# Substitutions in a nanobody designed against ribosome-binding factor A

The target was ribosome-binding factor A from a Chloroflexota bacterium.

Target sequence: MTRRTDRIAGLLQREIGRLTTGRLKDPRLSRFVTIAHVKVSADLGHATVAVTVAGTQDDAREALAGLRSASGYIKRELHQRLNLKRTPELHFVRDTAIEEGDRVLSLLDDIKEQG

Starting nanobody, numbered sequentially rather than by an antibody scheme: QVQLQESGGGLVQAGGSLRLSCAVSGSISSFSTMDWYRQAPGKQRELVASLLRYGSTYYADSVKGRFTITRDNAKNTVYLQMNSLKPEDTAVYYCHARKRPGGSFFDPEDYWGQGTQVTVSS

All structures and binding effects described here were computed, and however plausible, none was measured.

## Round 1: S50T

The S50T variant's predicted affinity rose above that of the starting design. In CDR2, S50 had only grazed target P27, whereas T50 hydrogen-bonded to target R31 and packed against target F32. Threonine keeps the hydroxyl and adds a methyl group, which plausibly suited a site with both a polar and an aromatic neighbor.

Elsewhere, binder D35 gained a salt bridge and Y37 a hydrogen bond, both with target R31. The binder's R53 backbone bonded to target D59, while binder F106 lost its packing on target A70. The variant became the current lead.

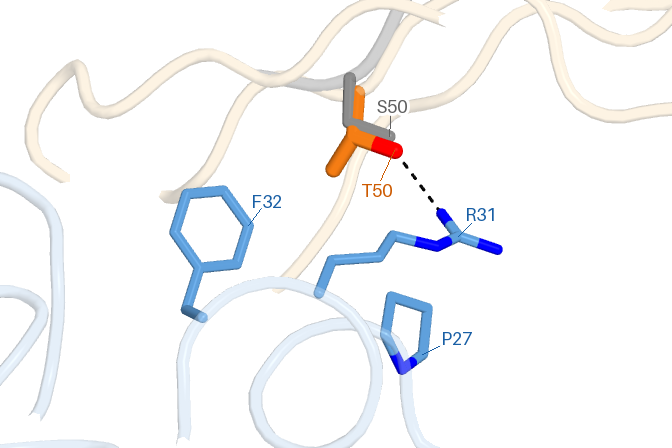
S50T near target P27, R31 and F32, with the old side chain in gray, the new one in orange and target residues in blue. The close-ups each come from a single predicted structure, whose polar contacts are dashed; the text counts only contacts that most of the models share.

## Round 2: S104Q

For the S104Q variant, the predicted strength of binding shrank sharply. S104, in CDR3, had made no steady contact with the target, yet the glutamine variant could not be placed on it with confidence. The contacts did not explain this result, and serine was kept.

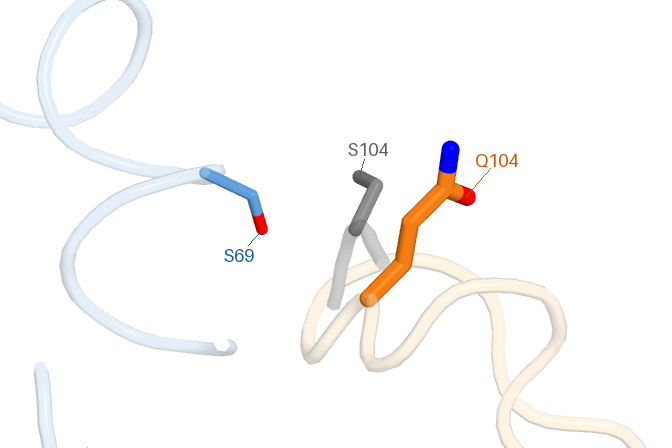
S104Q shown with target S69.

## Round 3: Y58I

Relative to the current lead, Y58I greatly weakened the modelled association with the target. Y58 of CDR2 had packed against target R31 and F32, and no reliable binding pose emerged with isoleucine. A flat aromatic ring can lie against both an arginine and a phenylalanine, which a shorter, branched side chain may have been unable to do. Tyrosine stayed.

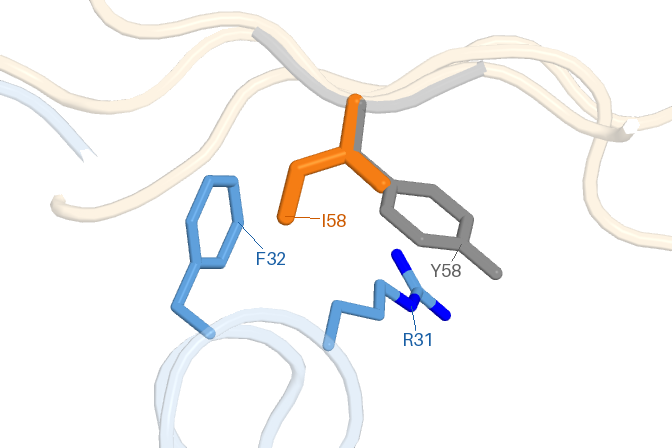
Y58I laid onto the earlier design's pose, beside target R31 and F32.

## Round 4: S56N

The S56N variant's computed affinity sank far below that of the current lead. S56, in CDR2, had packed on target F32 and D59, hydrogen-bonded to the backbone of target T56, and bonded to D59 through both its side chain and its backbone. The variant's placement was uncertain. Asparagine is also polar, but its larger amide probably did not fit a network arranged around a small hydroxyl, and it was not adopted.

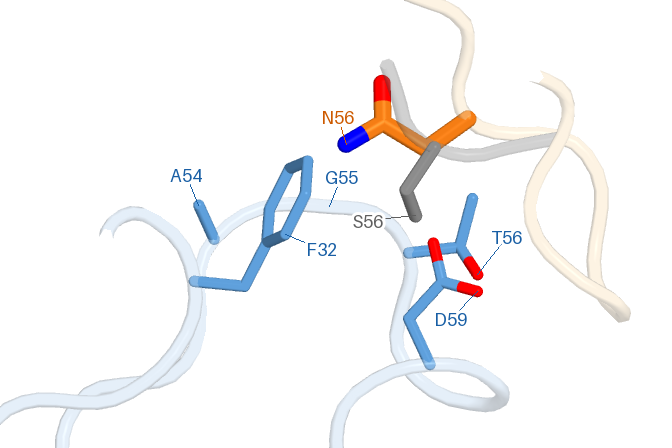
S56N shown with target F32, A54, G55, T56 and D59.

## Round 5: L52F

For the L52F variant, the expected strength of binding fell steeply. L52 of CDR2 had packed among target R28, F32 and D59, and the phenylalanine variant had no well-defined pose. The substitution preserved hydrophobicity, so the bulk and rigidity of the ring were the likelier problem. Leucine was retained.

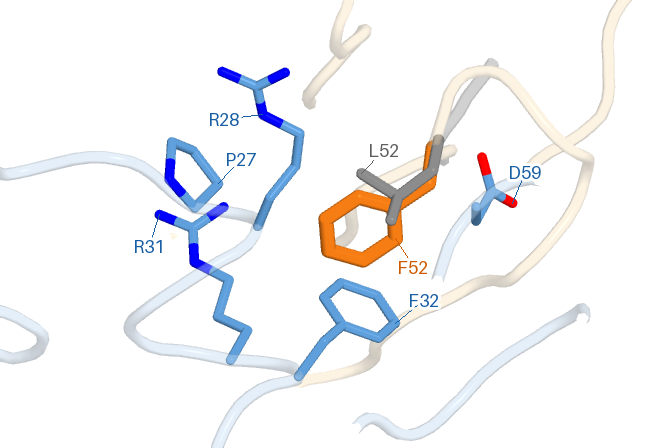
L52F laid onto the earlier design's pose, among target P27, R28, R31, F32 and D59.

## Round 6: L52V

Relative to the current lead, L52V was predicted to weaken the association severely, and it was set aside. No dependable pose was found in which to compare valine with leucine's packing on target R28, F32 and D59. Valine is shorter and branches nearer the backbone, so it may have left the space underfilled. With both a larger and a smaller hydrophobic residue faring poorly, the site appeared to select for shape.

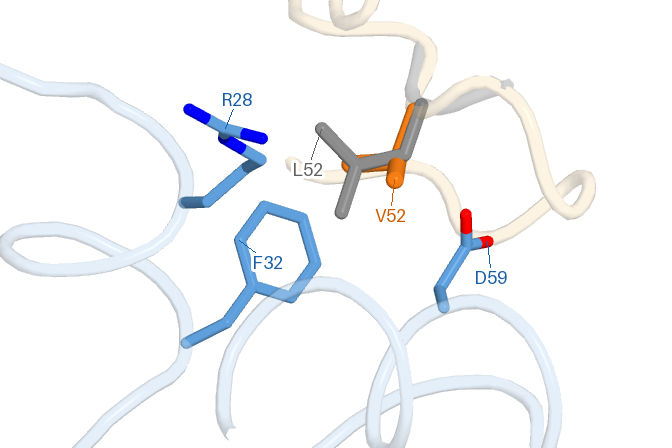
L52V laid onto the earlier design's pose, with target R28, F32 and D59.

## Round 7: Y58W

The Y58W variant's predicted affinity dropped far below that of the current lead. Tyrosine's packing on target R31 and F32 gave way to an uncertain binding arrangement. Because tryptophan is also aromatic, aromaticity alone was evidently insufficient. The size of the tyrosine ring, and possibly its hydroxyl, seemed to matter, and Y58 remained.

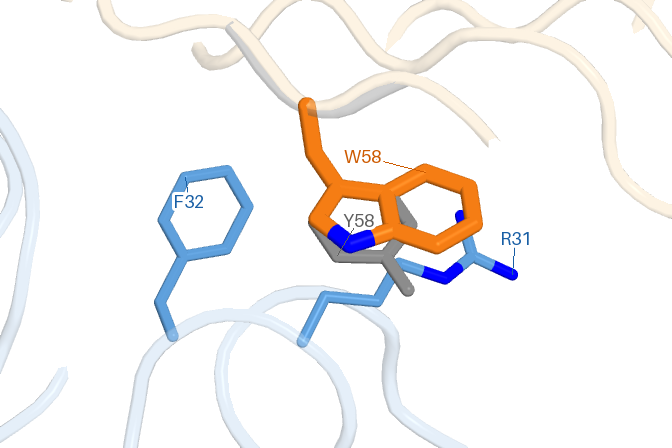
Y58W laid onto the earlier design's pose, next to target R31 and F32.

## Round 8: F106T

For the F106T variant, the modelled strength of binding declined by a large margin. F106, in CDR3, had packed against Y73 on a target helix, and the threonine variant could not be positioned reliably. A small polar side chain offers little of the surface that one aromatic ring presents to another, which likely accounted for the loss. Phenylalanine was kept.

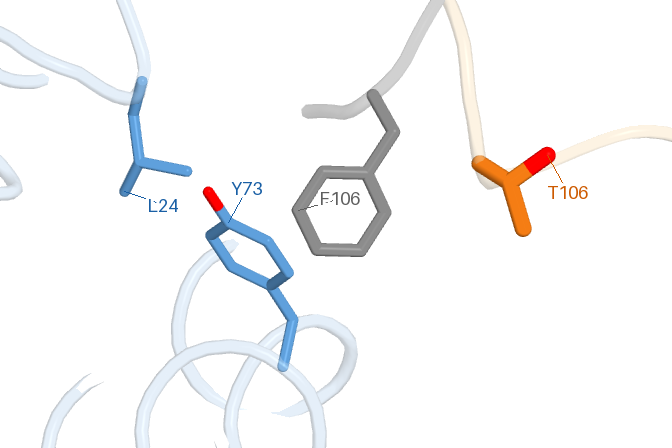
F106T laid onto the earlier design's pose, with target L24 and Y73.

## Round 9: R100H

Relative to the current lead, R100H strengthened the predicted association with the target. R100 of CDR3 had packed on target R28, bringing like charges close together. H100 kept the packing and formed a hydrogen bond to R28, while binder F106 regained its contact with target A70.

Histidine is mostly uncharged at neutral pH and can accept a hydrogen bond, so it probably replaced a repulsion with a favorable polar contact. The variant, carrying S50T and R100H, became the current lead.

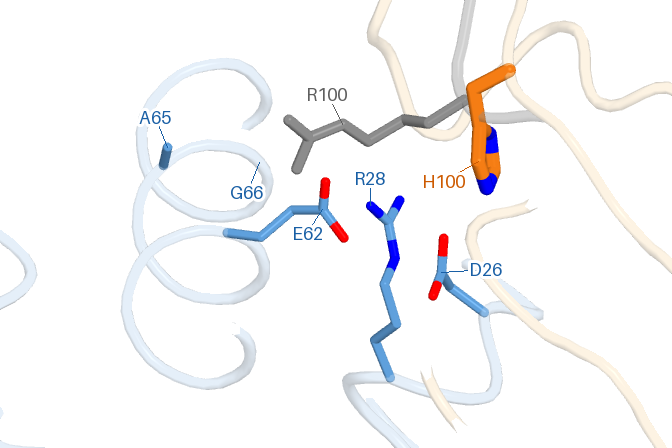
R100H shown with target D26, R28, E62, A65 and G66.

## Round 10: S32N

The S32N variant's expected affinity fell well short of the current lead's, a large loss. S32, in CDR1, had packed against target R28, and the asparagine variant yielded no trustworthy pose. The larger side chain may have crowded the arginine or disturbed the binder's loop, although the contacts did not distinguish these possibilities. Serine was retained.

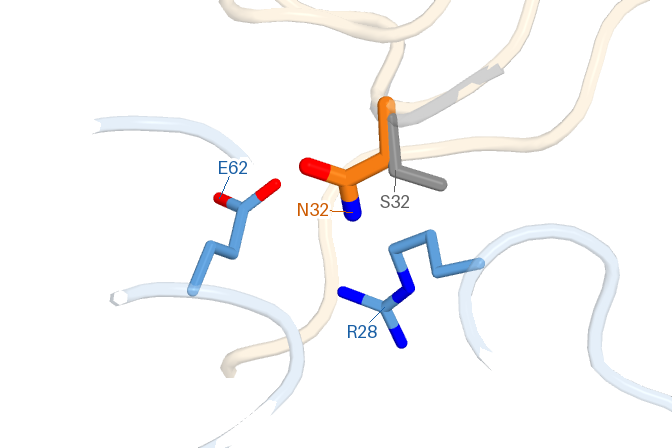
S32N laid onto the earlier design's pose, near target R28 and E62.

## Round 11: G55Y

For the G55Y variant, the computed strength of binding shrank drastically. The binder's G55, in CDR2, had made a backbone hydrogen bond to target D59, and with tyrosine the complex was poorly defined. Glycine permits tight turns and close backbone approaches, either of which a side chain could have obstructed. The substitution was not carried forward.

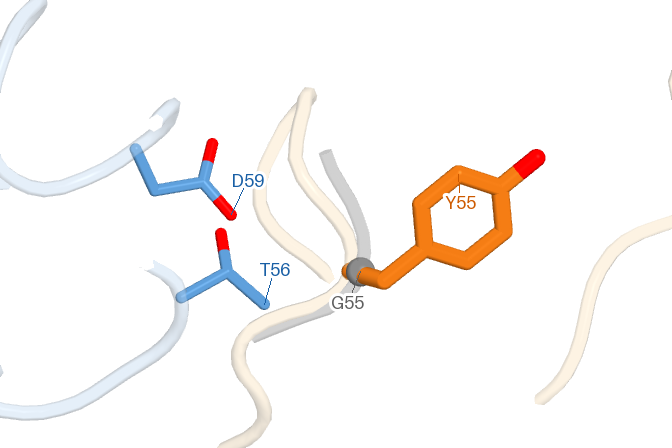
G55Y laid onto the earlier design's pose, beside target T56 and D59.

## Round 12: Y54F

Relative to the current lead, Y54F left the predicted association about the same. Like Y54, F54 in CDR2 hydrogen-bonded through its backbone to target T56 and D59 and packed on target D58 and D59. These contacts used the main chain and the ring, which suggested that the hydroxyl contributed little. With no clear gain, tyrosine stayed.

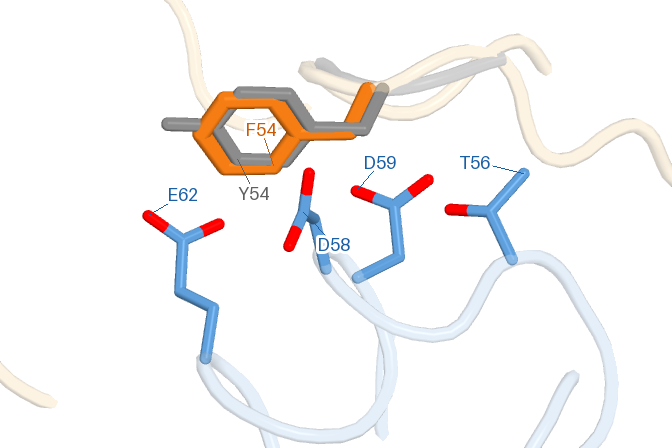
Y54F shown with target T56, D58, D59 and E62.

## Round 13: Y58I

The Y58I variant, now built on the lead containing H100, had a predicted affinity far below that lead's. As in round 3, tyrosine's packing on target R31 and F32 was exchanged for an unresolved pose. The improvement in CDR3 thus did not appear to relax the need for tyrosine at this CDR2 position, and the lead was unchanged.

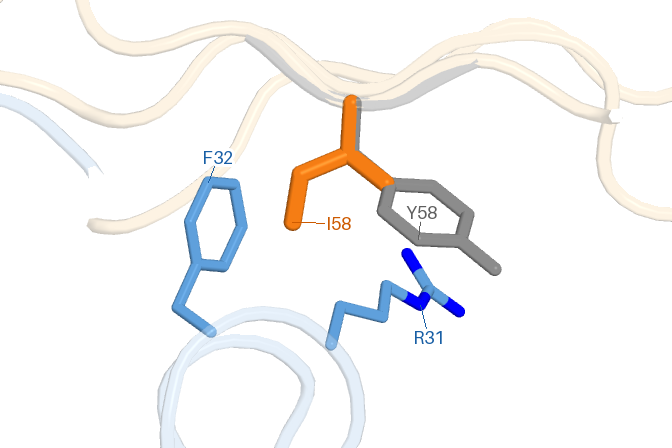
Y58I laid onto the preceding design's pose, with target R31 and F32.

## Round 14: R53H

For the R53H variant, the modelled strength of binding dropped sharply. R53 of CDR2 had packed on target E62 and formed a salt bridge with it, while its backbone bonded to target D59. The histidine variant had no convincing pose, probably because it lacked arginine's reach and steady positive charge. The exchange that had helped beside a basic target residue in round 9 was therefore unfavorable beside an acidic one, and R53 was kept.

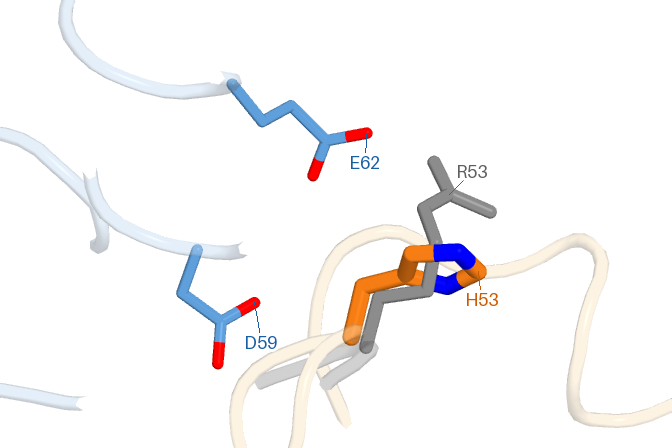
R53H laid onto the earlier design's pose, near target D59 and E62.

## Round 15: D110E

Relative to the current lead, D110E did not appreciably alter the computed association. Neither aspartate nor glutamate at this CDR3 position made a steady contact with the target. Lengthening the side chain while keeping its charge presumably mattered little away from the interface, and the lead retained D110.

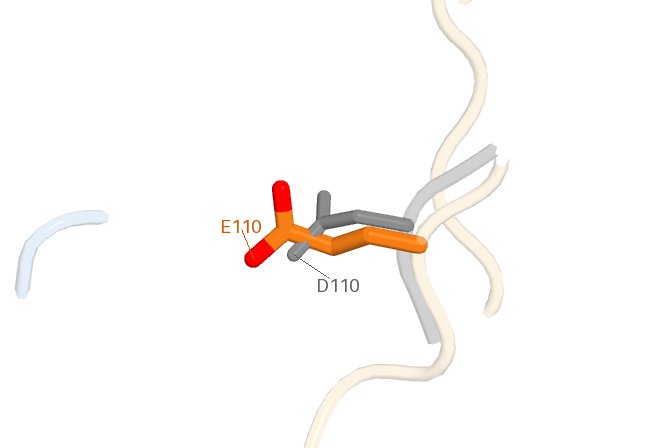
D110E, with no target residue close enough to be drawn.

## Round 16: G55L

The G55L variant's predicted affinity sank far beneath that of the current lead. The binder's glycine had bonded through its backbone to target D59, whereas the leucine variant could not be placed with any certainty. Aliphatic and aromatic replacements had now fared alike, consistent with a need for glycine's small size or backbone freedom. Glycine remained.

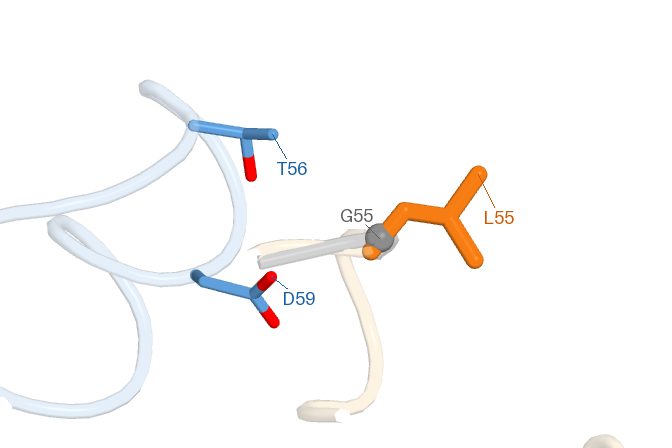
G55L laid onto the earlier design's pose, with target T56 and D59.

## Round 17: L52S

For the L52S variant, the expected strength of binding was greatly reduced. Serine offered little nonpolar surface to replace leucine's packing on target R28, F32 and D59, and no reliable pose was obtained. Together with the phenylalanine and valine results, this pointed to a need for a hydrophobic side chain of leucine's dimensions. L52 was again retained.

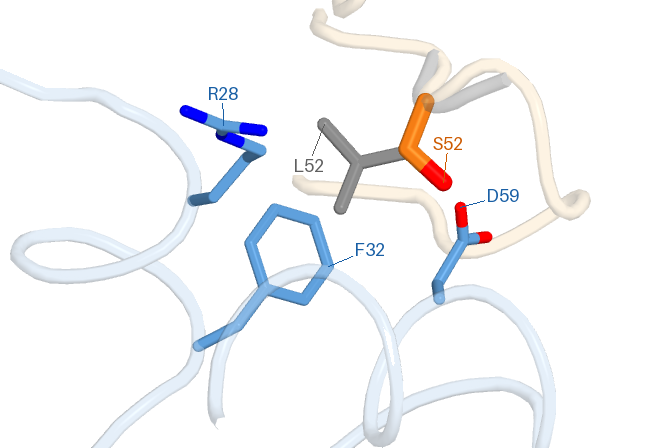
L52S laid onto the earlier design's pose, among target R28, F32 and D59.

## Round 18: F105S

Relative to the current lead, F105S strengthened the modelled association with the target. F105, in CDR3, had packed on target D26, L29, G66 and A70. S105 still packed on D26 and also hydrogen-bonded to it and to the backbone of G66, while its own backbone bonded to target S69.

Elsewhere, binder Y54 gained packing on target E62, binder H100 gained packing on target D26, and the binder's G103 backbone bonded to target R28. Binder L52 lost its contact with R28. The small hydroxyl probably satisfied polar groups that the ring could only cover, and may have let the loop settle differently. The substitution was adopted.

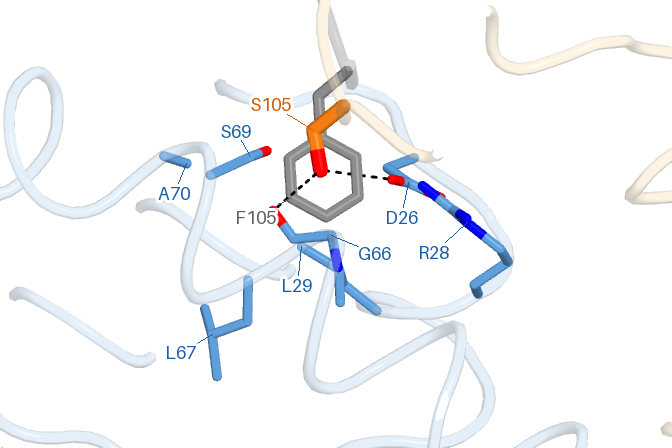
F105S shown with target D26, R28, L29, G66, L67, S69 and A70.

## The final design and what the target favors

The best design overall combined S50T, R100H and F105S. It was predicted to bind far better than the starting nanobody, with a confidently modelled interface.

Final sequence: QVQLQESGGGLVQAGGSLRLSCAVSGSISSFSTMDWYRQAPGKQRELVATLLRYGSTYYADSVKGRFTITRDNAKNTVYLQMNSLKPEDTAVYYCHARKHPGGSSFDPEDYWGQGTQVTVSS

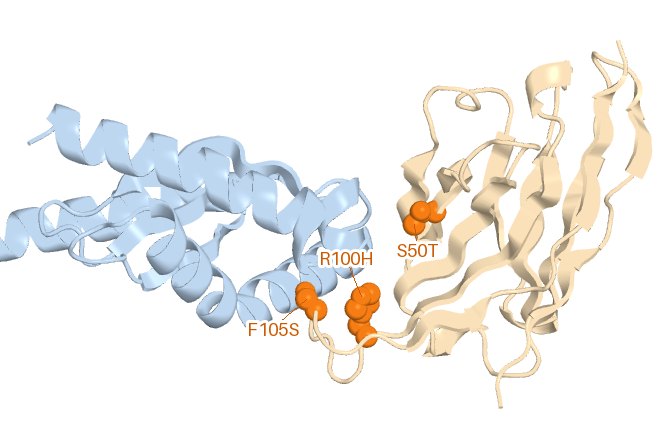
The final complex, with the target in pale blue, the binder in pale orange and the side chains that differ from the start as orange spheres.

The predictions favored a closely fitted CDR2. Threonine at 50, leucine at 52 and tyrosine at 58 packed around target F32, while Y58 and the untested framework residues Y37 and L47 engaged target R31. Binder positions 53 to 56 hydrogen-bonded to target D59, with arginine preferred at 53 for its salt bridge to target E62, glycine at 55 and serine at 56. Either tyrosine or phenylalanine served at 54.

In CDR3, the predictions favored histidine at 100 beside target D26 and R28, a small hydrogen-bonding serine at 105, and phenylalanine at 106 against target L24, A70 and Y73. They argued against a positive charge next to target R28, loss of the charge facing target E62, and changes of size or shape at binder positions 52, 55, 56 and 58. The larger amides tried at binder positions 32 and 104 were also disfavored, although the contacts gave no clear reason.